User: I want to learn what makes a minibinder better against one target, a SMI1/KNR4 family protein from Pseudomonadota. The sequence may be a single domain of it.
Target sequence: MVGYHEFELRRIERLYGINIGGDFSEFLLKAGRCDGGVIGDDPLIIYRPTWSVRTHLLFQVNFFNGLQEIGAFEFINKPFVFSLEAETQYYFLQTRNPDDMQVYHYDENAESVQGTGLTLENYLIDILQRYPIGGVVCKGELLDF
Starting binder, 91 residues: SAELDRIERELEELVRQDPGNVIYILLLKLFRMVKNGASPEEAAESVVREMPPGFDVDEFIAAIKRVANLSERNLGLLNEVAKIIRRRARQ

Computed backbone of the complex, before any changes:
């Protein structure tokens, strides 16, 4: 696993317009630069081999617009999608309060948003059980210009 | 553009490898329409009209979004098309 330096977390905050703290900060410092071990099967979009910074930014903007279009205004508190399952299931944090580690779920097909009842840590444990562990990939991370 | 031409060639390869796959056939058609300037509504209506009975619309939407996530220039447009398809195919 390869993480960011603390100064790189501040760069990510400025670039993506979010606040990074709590368990999310610890995750990014530890493993935020490299795929968690599964190429293409891992839902974590913190690293996506074909994505540049511009692709990451456009993805987050399109997600934000999606929340606004369904009137989910209580969930636009500097939201950041860190995981995408089945291309239509978005898992995100509300980073306006960087200590808020609740994971929220936007189901594009159902046009709904709700809390998962999971913290970030518990969500990450859950996906490790559902997705095979594979090789480490260091491409398409959040600062990959 | 070279990026759009590359994606089109990849979709053509998918159809060639599995020529009975209606998802790939419609995906290639949709992409060509959007590449050539069709409005999201025109593109969506055209492919919905050609959907066979029992067509897996959710899997088709996932395929469209997979292409959208590969193309920096088309993310917004393909996402809009997918939304229209979802609404129209459910009616």
């Amino acid at each position: 696993m390869v993480g960011y330096h603390e100064f790189e977390l501040r760069r990510i905050e400025r670039l993506y317009g979010i606040n990074i703290g709590g368990d999310f900060s610890e995750f990014l410092l530890k493993a935020g630069r490299c795929d968690g071990g599964v190429i293409g099967d891992d839902p974590l979009i913190i690293y996506r081999p074909t994505w540049s910074v511009r692709t990451h930014l456009l993805f987050q903007v399109n997600f934000f617009n999606g929340l606004q279009e369904i009137g989910a205004f209580e969930f636009i508190n500097k939201p950041f999608v860190f995981s995408l399952e089945a291309e239509t299931q978005y898992y995100f944090l509300q980073t306006r309060n960087p200590d808020d580690m609740q994971v929220y779920h936007y189901d594009e097909n159902a046009e709904s948003v709700q809390g998962t009842g999971l913290t970030l840590e518990n969500y990450l444990i859950d996906i490790l059980q559902r997705y095979p562990i594979g090789g480490v990939v260091c491409k398409g991370e959040l600062l990959d210009f | 553009s070279a990026e759009l031409d590359r994606i089109e060639r990849e979709l053509e390869e998918l159809v060639r490898q599995d020529p009975g796959n209606v998802i790939y056939i419609l995906l290639l058609k949709l992409f060509r329409m959007v590449k050539n300037g069709a409005s999201p509504e025109e593109a969506a209506e055209s492919v919905v009209r050609e959907m066979p009975p029992g067509f897996d619309v959710d899997e088709f939407i996932a395929a469209i979004k997979r292409v959208a996530n590969l193309s920096e220039r088309n993310l917004g447009l393909l996402n809009e098309v997918a939304k229209i398809i979802r609404r129209r195919a459910r009616q």
What is this target, and where is its site?

Advisor: Many members of this family are known as immunity proteins that protect bacteria against toxins. The site combines three kinds of surface. Target helices supply R54, T55, L58, F59, N62 and E69; strands supply L84, T88, Y90 and E111; loops supply W51, S52, A86, E87, E108, N109 and A110. So there is a greasy, aromatic patch beside several acidic residues. The starting binder has no predicted pose that can be trusted, so its contacts are unknown. Structures and binding outcomes alike are computed here, not measured, and may be mistaken.

User: Trial 1 is R86Y, in the binder's helix 5. Is it true that this mutation would leave binding to the target unaffected?

Advisor: No, predicted binding drops, and the working design stays as it is. A long, positively charged side chain becomes an aromatic, uncharged one. Neither version has a dependable pose, so no contact can be blamed; the lost charge is one possible reason.

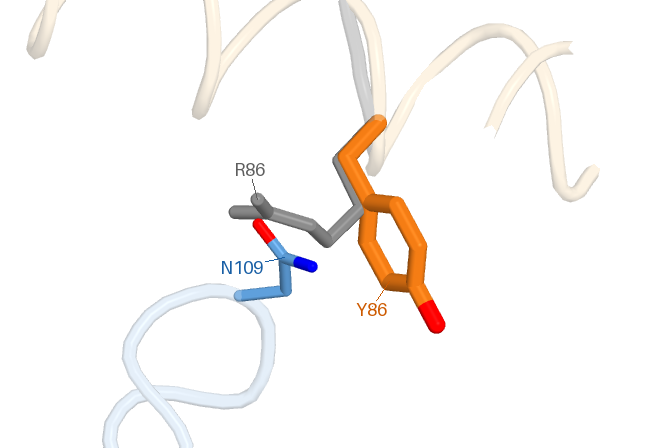
Binder R86Y near target N109, with the old side chain in gray, the new one in orange and the target in blue; the old binder is laid onto the new pose. Only one of the repeated predictions is pictured each time, with dashes for its possible hydrogen bonds; a bond that most other predictions lack is treated as absent in the text.

User: Trial 2 combines A62G in helix 4, E72Q in the loop after it, and L75F and R86E in helix 5. What is the expected affinity change?

Advisor: A decrease, by prediction, so none of the four is kept. R86E reverses a charge, E72Q removes one, A62G trims a small side chain and L75F adds an aromatic ring. The reversal at 86 may hurt, since that position also fares worse as Y, but the four changes can't be separated and no reliable contacts exist to compare.

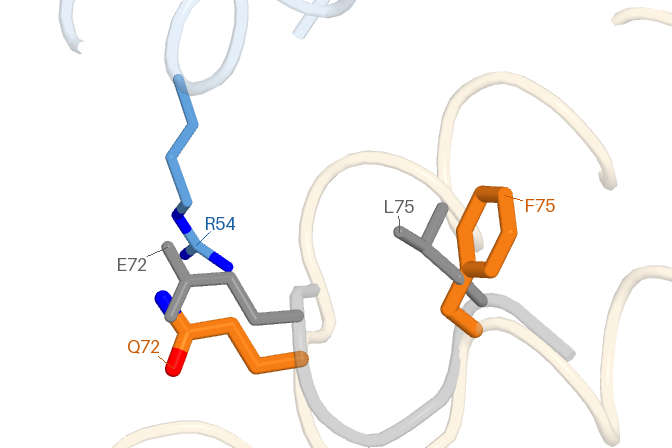
Binder E72Q and L75F near target R54, with the old binder laid onto the new pose.

User: Trial 3 takes R66N in helix 4, E72M in the loop, and L75I and R86H in helix 5. Would this set likely compromise the hold of the binder on the target?

Advisor: Yes, the predicted hold weakens, and the working design is unchanged. R66N and E72M each remove a charge, R86H shortens a basic side chain, and L75I only reshapes a greasy one. Lost charge is a plausible reason, but the interface remains unresolved both before and after.

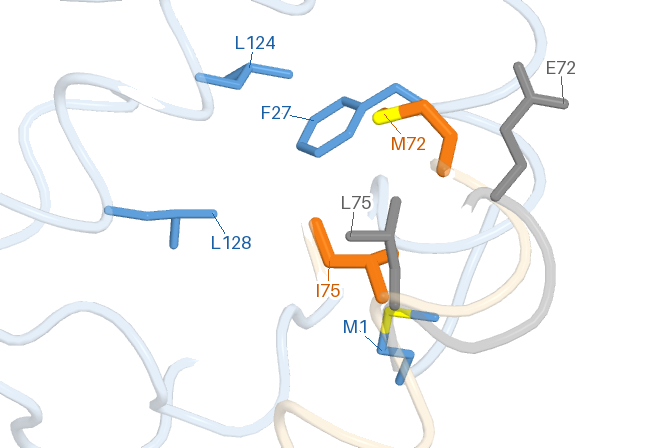
Binder E72M and L75I, with target M1, F27, L124 and L128 drawn and the old binder laid onto the new pose.

User: Trial 4 is V47A, in helix 3. Is it true that it would leave binding unaffected?

Advisor: Yes, predicted binding is essentially the same, and V47 stays in the working design. The mutation only shortens a greasy side chain. With no trusted pose on either side, the likeliest reading is that this position has little to do with the target.

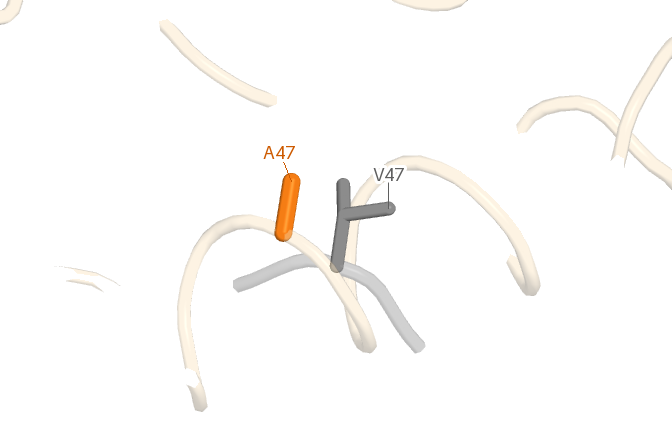
Binder V47A, where no target residue is close enough to be drawn.

User: Trial 5 pairs A62K in helix 4 with N79L in helix 5. What is the expected affinity change?

Advisor: A decrease is predicted, and both mutations are dropped. A62K puts a long, charged side chain where a small one was; N79L swaps a polar side chain for a greasy one. Either could be unwelcome. The contacts can't settle it, because the model commits to no pose.

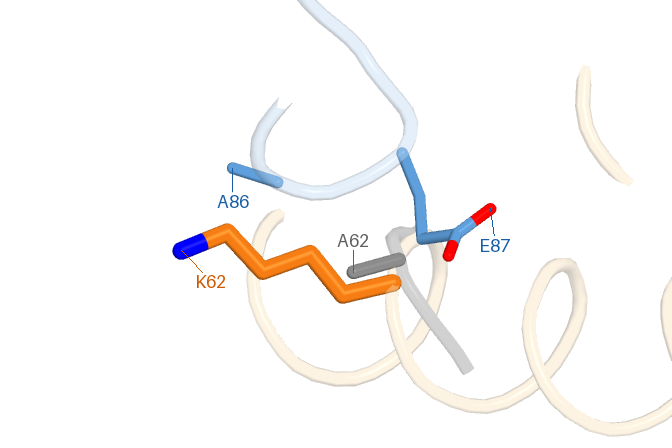
Binder A62K near target A86 and E87.

User: Trial 6 is R66E alone, in helix 4. Would it likely compromise the hold on the target?

Advisor: Yes, the modelled hold loosens, so R66 remains. This is a full charge reversal, from basic to acidic. Because the site has several acidic residues, repulsion is a reasonable inference, though no dependable contact is available to confirm it.

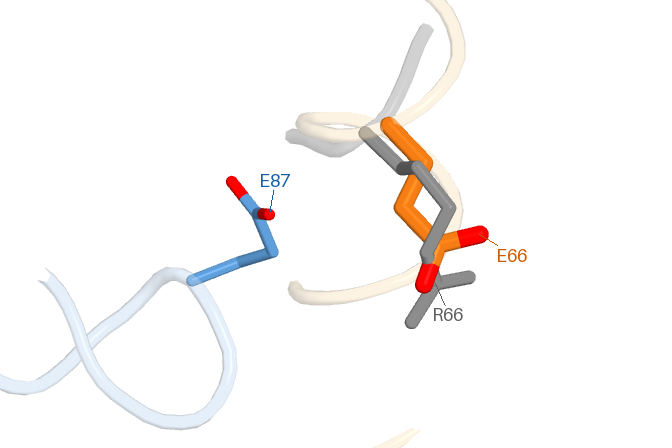
Binder R66E near target E87.

User: Trial 7 is R90S, near the end of helix 5. Is it true that binding would be unaffected?

Advisor: No, binding is predicted to drop, and R90 is kept. Serine is short and uncharged, so it loses both the reach and the positive charge of arginine. That may be the cause, but the pose is too uncertain to show what R90 was touching.

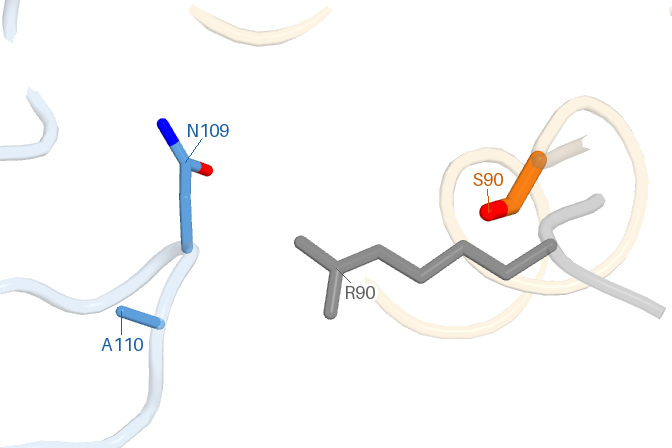
Binder R90S near target N109 and A110.

User: Trial 8 stays at that position with R90E. What is the expected affinity change?

Advisor: Again a decrease, by prediction, and R90 stays. Glutamate is longer than serine but carries the opposite charge to arginine. Two different replacements now do worse, which suggests that a basic side chain suits position 90, even without a settled pose.

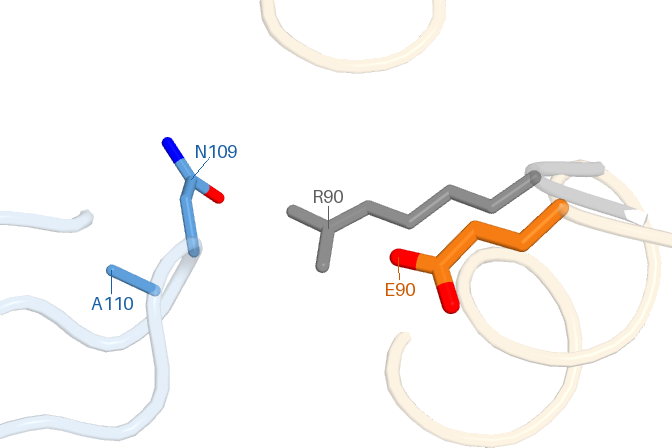
Binder R90E near target N109 and A110.

User: Trial 9 is K65M, in helix 4. Would it likely compromise the hold of the binder?

Advisor: Yes, the predicted hold suffers, and K65 is retained. Methionine keeps much of the length but none of the charge. The missing charge could matter, though the model shows no trustworthy contact for either side chain.

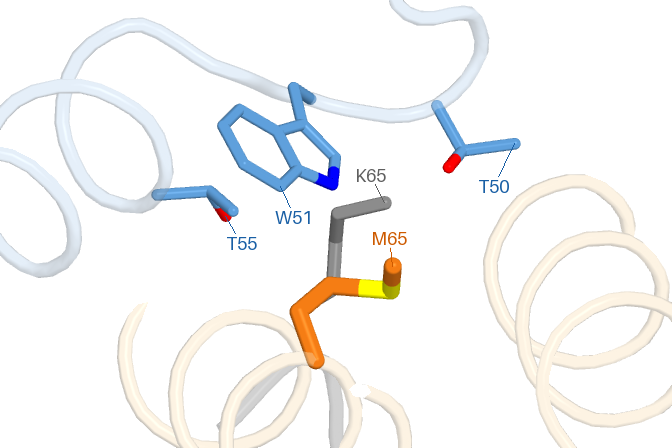
Binder K65M near target T50, W51 and T55, with the old binder laid onto the new pose.

User: Trial 10 combines I61R in helix 4 with R90L in helix 5. Is it true that this pair would leave binding unaffected?

Advisor: No, predicted binding falls, and the working design keeps I61 and R90. One mutation puts a charge in place of a greasy side chain; the other does the reverse. The loss of arginine at 90 fits the results with S and E there, but I61R may share the blame, and no reliable contacts divide it.

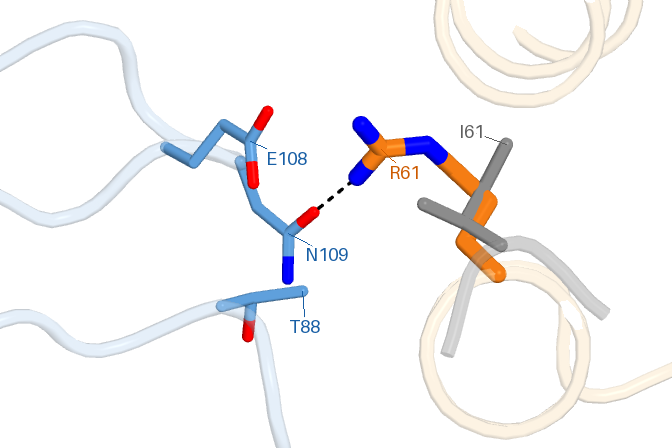
Binder I61R near target T88, E108 and N109.

User: Trial 11 is K65R, which keeps the positive charge. What is the expected affinity change?

Advisor: A decrease all the same, as predicted, so K65 stays. Charge alone therefore can't be the whole story at position 65. Arginine is bulkier than lysine, and that may be less well accommodated, but without a confident pose this is only a guess.

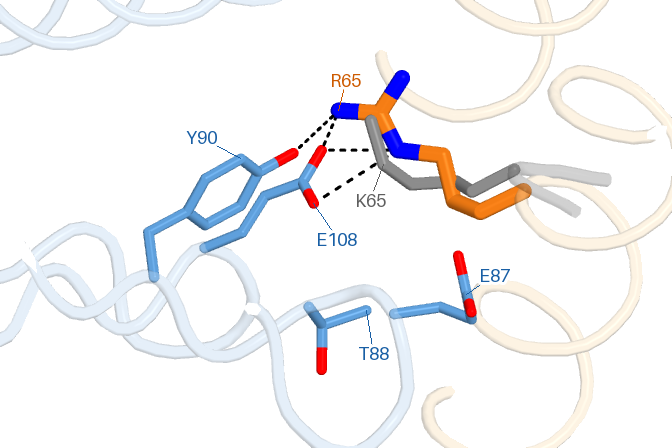
Binder K65R near target E87, T88, Y90 and E108.

User: Trial 12 is N69R, in helix 4. Would it likely compromise the hold on the target?

Advisor: Unlikely; the predicted hold tightens by a large margin, and N69R enters the working design. The model now also settles on a pose. Binder R69 lies against target W51, forms a salt bridge with E87 and hydrogen-bonds to both the E87 backbone and Y90. The likely reason is that arginine brings a charge and a reach that asparagine lacks. The old contacts of N69 remain unknown.

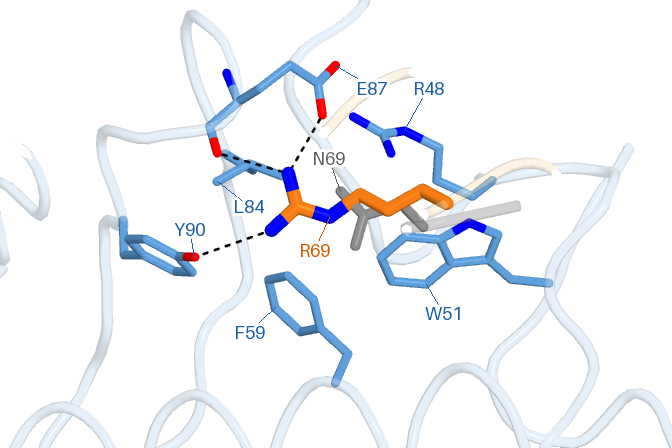
Binder N69R near target R48, W51, F59, L84, E87 and Y90.

User: Trial 13 returns to helix 3 with V47I, now on the design with R69. Is it true that binding would be unaffected?

Advisor: Yes, essentially unaffected in the prediction, and V47 is kept. Neither V47 nor I47 holds a lasting contact with the target. Binder E72 does gain contact with target R54, but with no visible benefit. Together with V47A, this suggests that position 47 lies outside the interface.

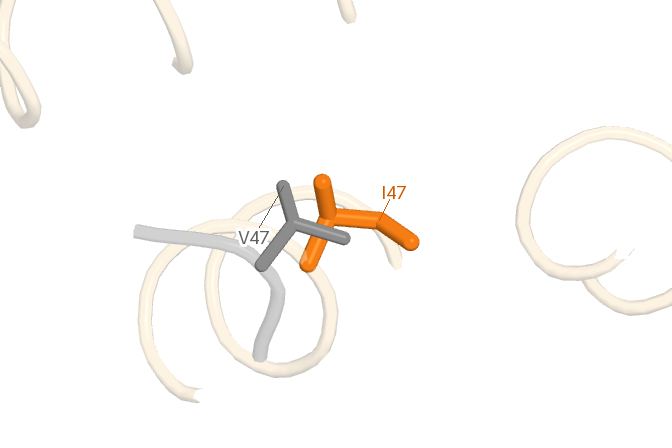
Binder V47I, where no target residue is close enough to be drawn.

User: Trial 14 pairs D58T with I61N, both in helix 4. What is the expected affinity change?

Advisor: A large decrease is predicted, and the pair is rejected. Before, binder D58 rests against target N109, while I61 makes only light contact with T88 and N109. Afterwards the trusted pose is gone. Losing I61's greasy surface may contribute, but the two mutations can't be told apart.

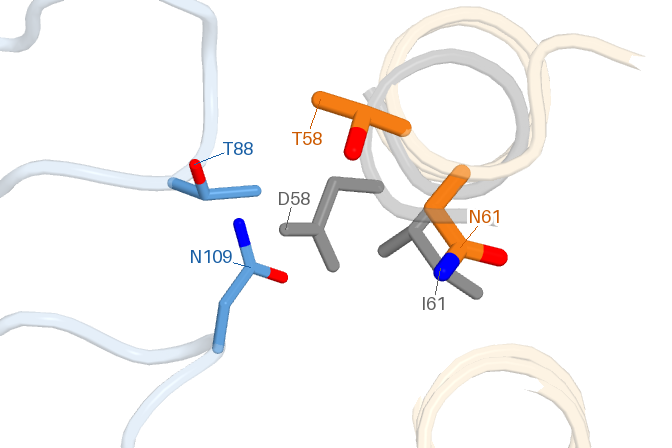
Binder D58T and I61N near target T88 and N109.

User: Trial 15 pairs R69M in helix 4 with R86H in helix 5. Would that likely compromise the hold?

Advisor: Yes, severely by prediction, and both arginines stay. Before, R69 has its W51, E87 and Y90 contacts, while R86 lies along target E108 and N109, with a salt bridge to the first and a hydrogen bond to the second. Afterwards no pose is reliable. Methionine can't form the salt bridge to E87, which probably matters, but R86H changes at the same time.

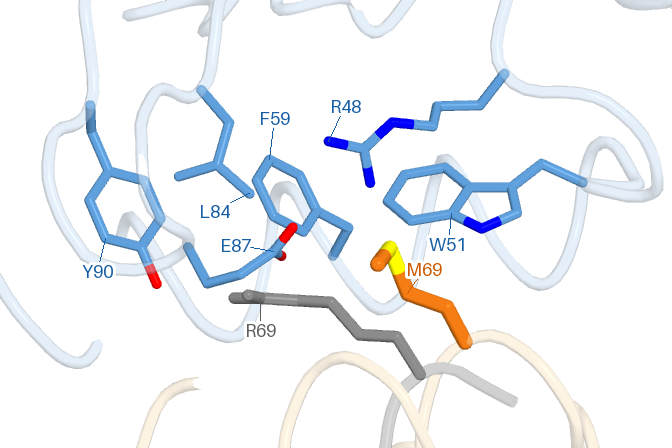
Binder R69M near target R48, W51, F59, L84, E87 and Y90.

User: Trial 16 pairs L75Y with E80D, both in helix 5. Is it true that binding would be unaffected?

Advisor: No, predicted binding rises, and both mutations join the working design. L75 only grazes target N62, whereas Y75 lies against L58, F59 and N62 and hydrogen-bonds to the F59 backbone. Position 80 has no steady contact in either form. Binder E72 also gains a hydrogen bond to S52 and contact with R54. The larger, aromatic Y75 is the likelier source of the gain, though the pair is not separated.

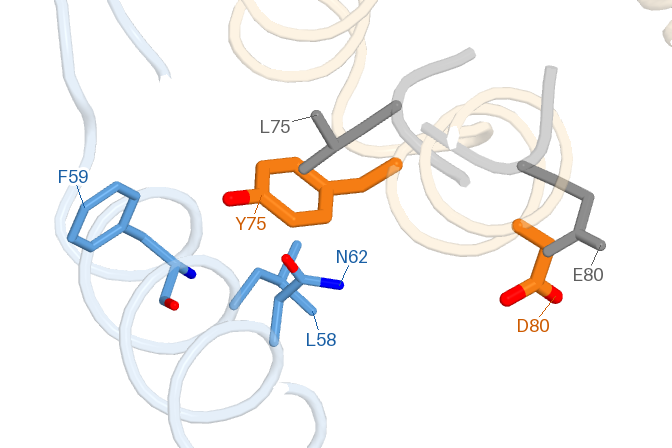
Binder L75Y and E80D near target L58, F59 and N62.

User: Trial 17 makes four changes: F55V in a loop, D58N in helix 4, and Y75F and N79H in helix 5. What is the expected affinity change?

Advisor: A large decrease, as modelled, and all four are set aside. F75 keeps the contacts with L58, F59 and N62 but loses the hydrogen bond, as phenylalanine has no hydroxyl. H79 touches N62 more fully than N79 did, while N58 has a looser contact with N109 than D58 had. Elsewhere, R69 loses F59 and its hydrogen bonds to E87 and Y90, and comes near R48, which has the same charge. That disruption may explain the drop, but no single mutation can be held responsible.

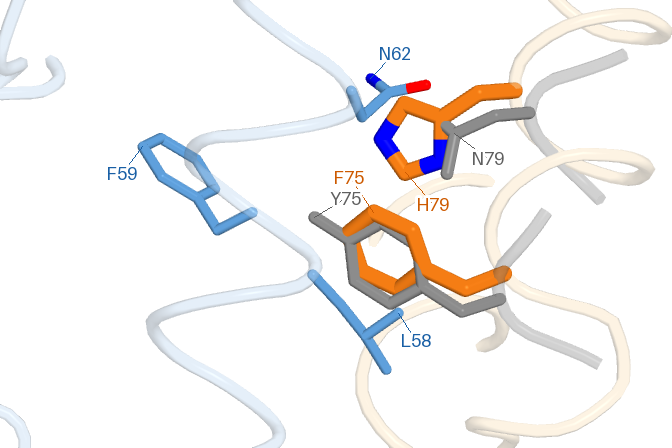
Binder Y75F and N79H near target L58, F59 and N62.

User: Trial 18 keeps F55V and D58N from that set and adds L70Q in helix 4 and R73H in the loop after it. Would this likely compromise the hold?

Advisor: Unlikely; the predicted hold tightens, and all four mutations are carried forward. N58 rests against target N109 much as D58 did. Positions 55, 70 and 73 have no steady contact before or after, so the contacts don't explain the gain. The comparison is still useful: F55V and D58N are compatible with a better design, which shifts suspicion for the previous drop towards Y75F, N79H or their combination with the rest.

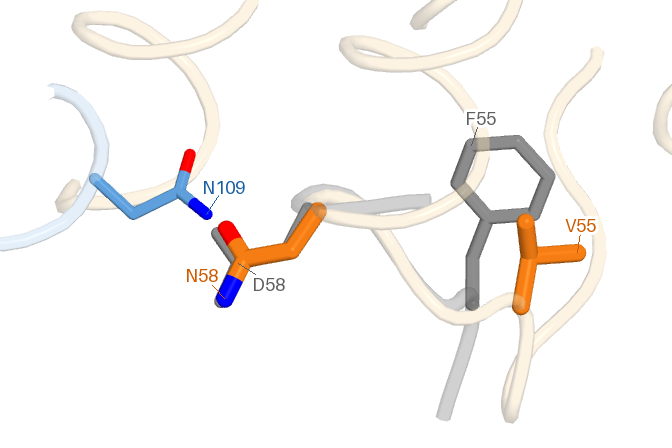
Binder D58N and F55V near target N109.

User: Trial 19 pairs L4E in helix 1 with G76I in helix 5. Is it true that binding would be unaffected?

Advisor: No, binding is predicted to drop, and the working design stays put. Position 4 touches nothing steadily in either form, while I76 gains contact with target L58. K65 also gains contacts, with E87, T88 and Y90. But R69 loses F59 and its hydrogen bonds to the E87 backbone and Y90. The extra greasy contact apparently doesn't make up for that, though the pair leaves the cause open.

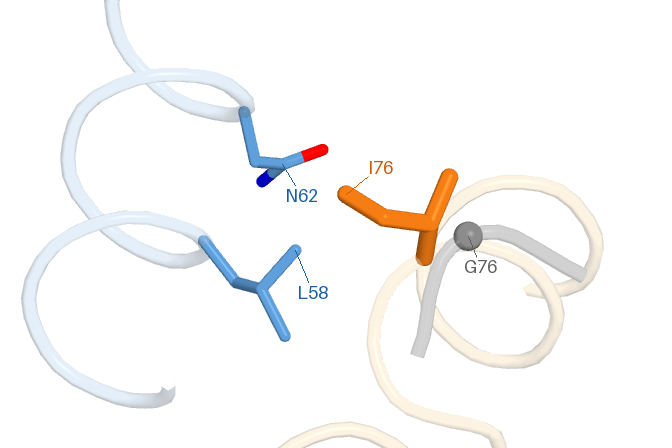
Binder G76I near target L58 and N62.

User: Which design is best overall, and how does it hold the target?

Advisor: The best is the design from trial 18, predicted to bind far better than the start. It carries N69R, L75Y, E80D, F55V, D58N, L70Q and R73H, and its modelled interface is confident.
Best design: SAELDRIERELEELVRQDPGNVIYILLLKLFRMVKNGASPEEAAESVVREMPPGVDVNEFIAAIKRVARQSEHNYGLLNDVAKIIRRRARQ

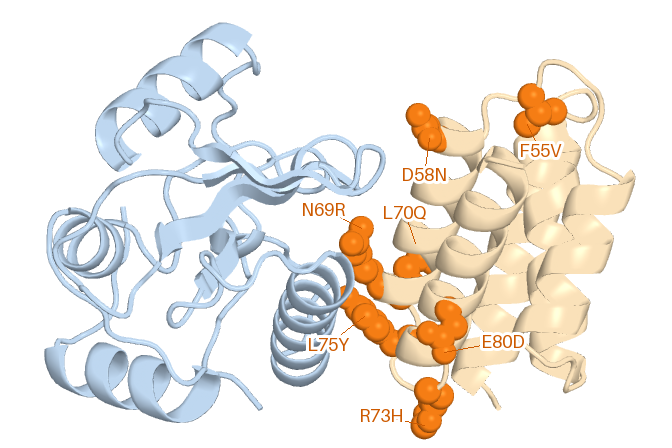
The whole final complex, with the target in pale blue, the binder in pale orange and the side chains that differ from the start as orange spheres.

User: So what does this target want from a binder?

Advisor: The predictions favor a row of basic side chains on helices 4 and 5, facing the target's acidic residues. In the final model, binder R66 and R69 pair with target E87, K65 and R86 with E108, K83 with E69, and R90 with E111. R69 has the clearest support: N69R alone brings a large predicted gain. Arginine also looks best at 66, 86 and 90, where every replacement tried does worse, some of them only in combinations. At 65 lysine is favored, as even arginine does worse.

Position 75 wants an aromatic side chain against L58, F59 and N62. Tyrosine looks better than leucine, and its hydroxyl may help, but both comparisons include other mutations. E72, beside S52 and R54, is best left acidic for now; Q and M appear only in sets that do worse. The same caution covers small A62, greasy I61, and N79 and G76. N58 serves well against N109.

What to avoid is acidic or uncharged side chains at the basic positions, and any change that pulls R69 away from E87 and Y90. Position 47 is a poor place to look for gains, since neither mutation there changes the prediction.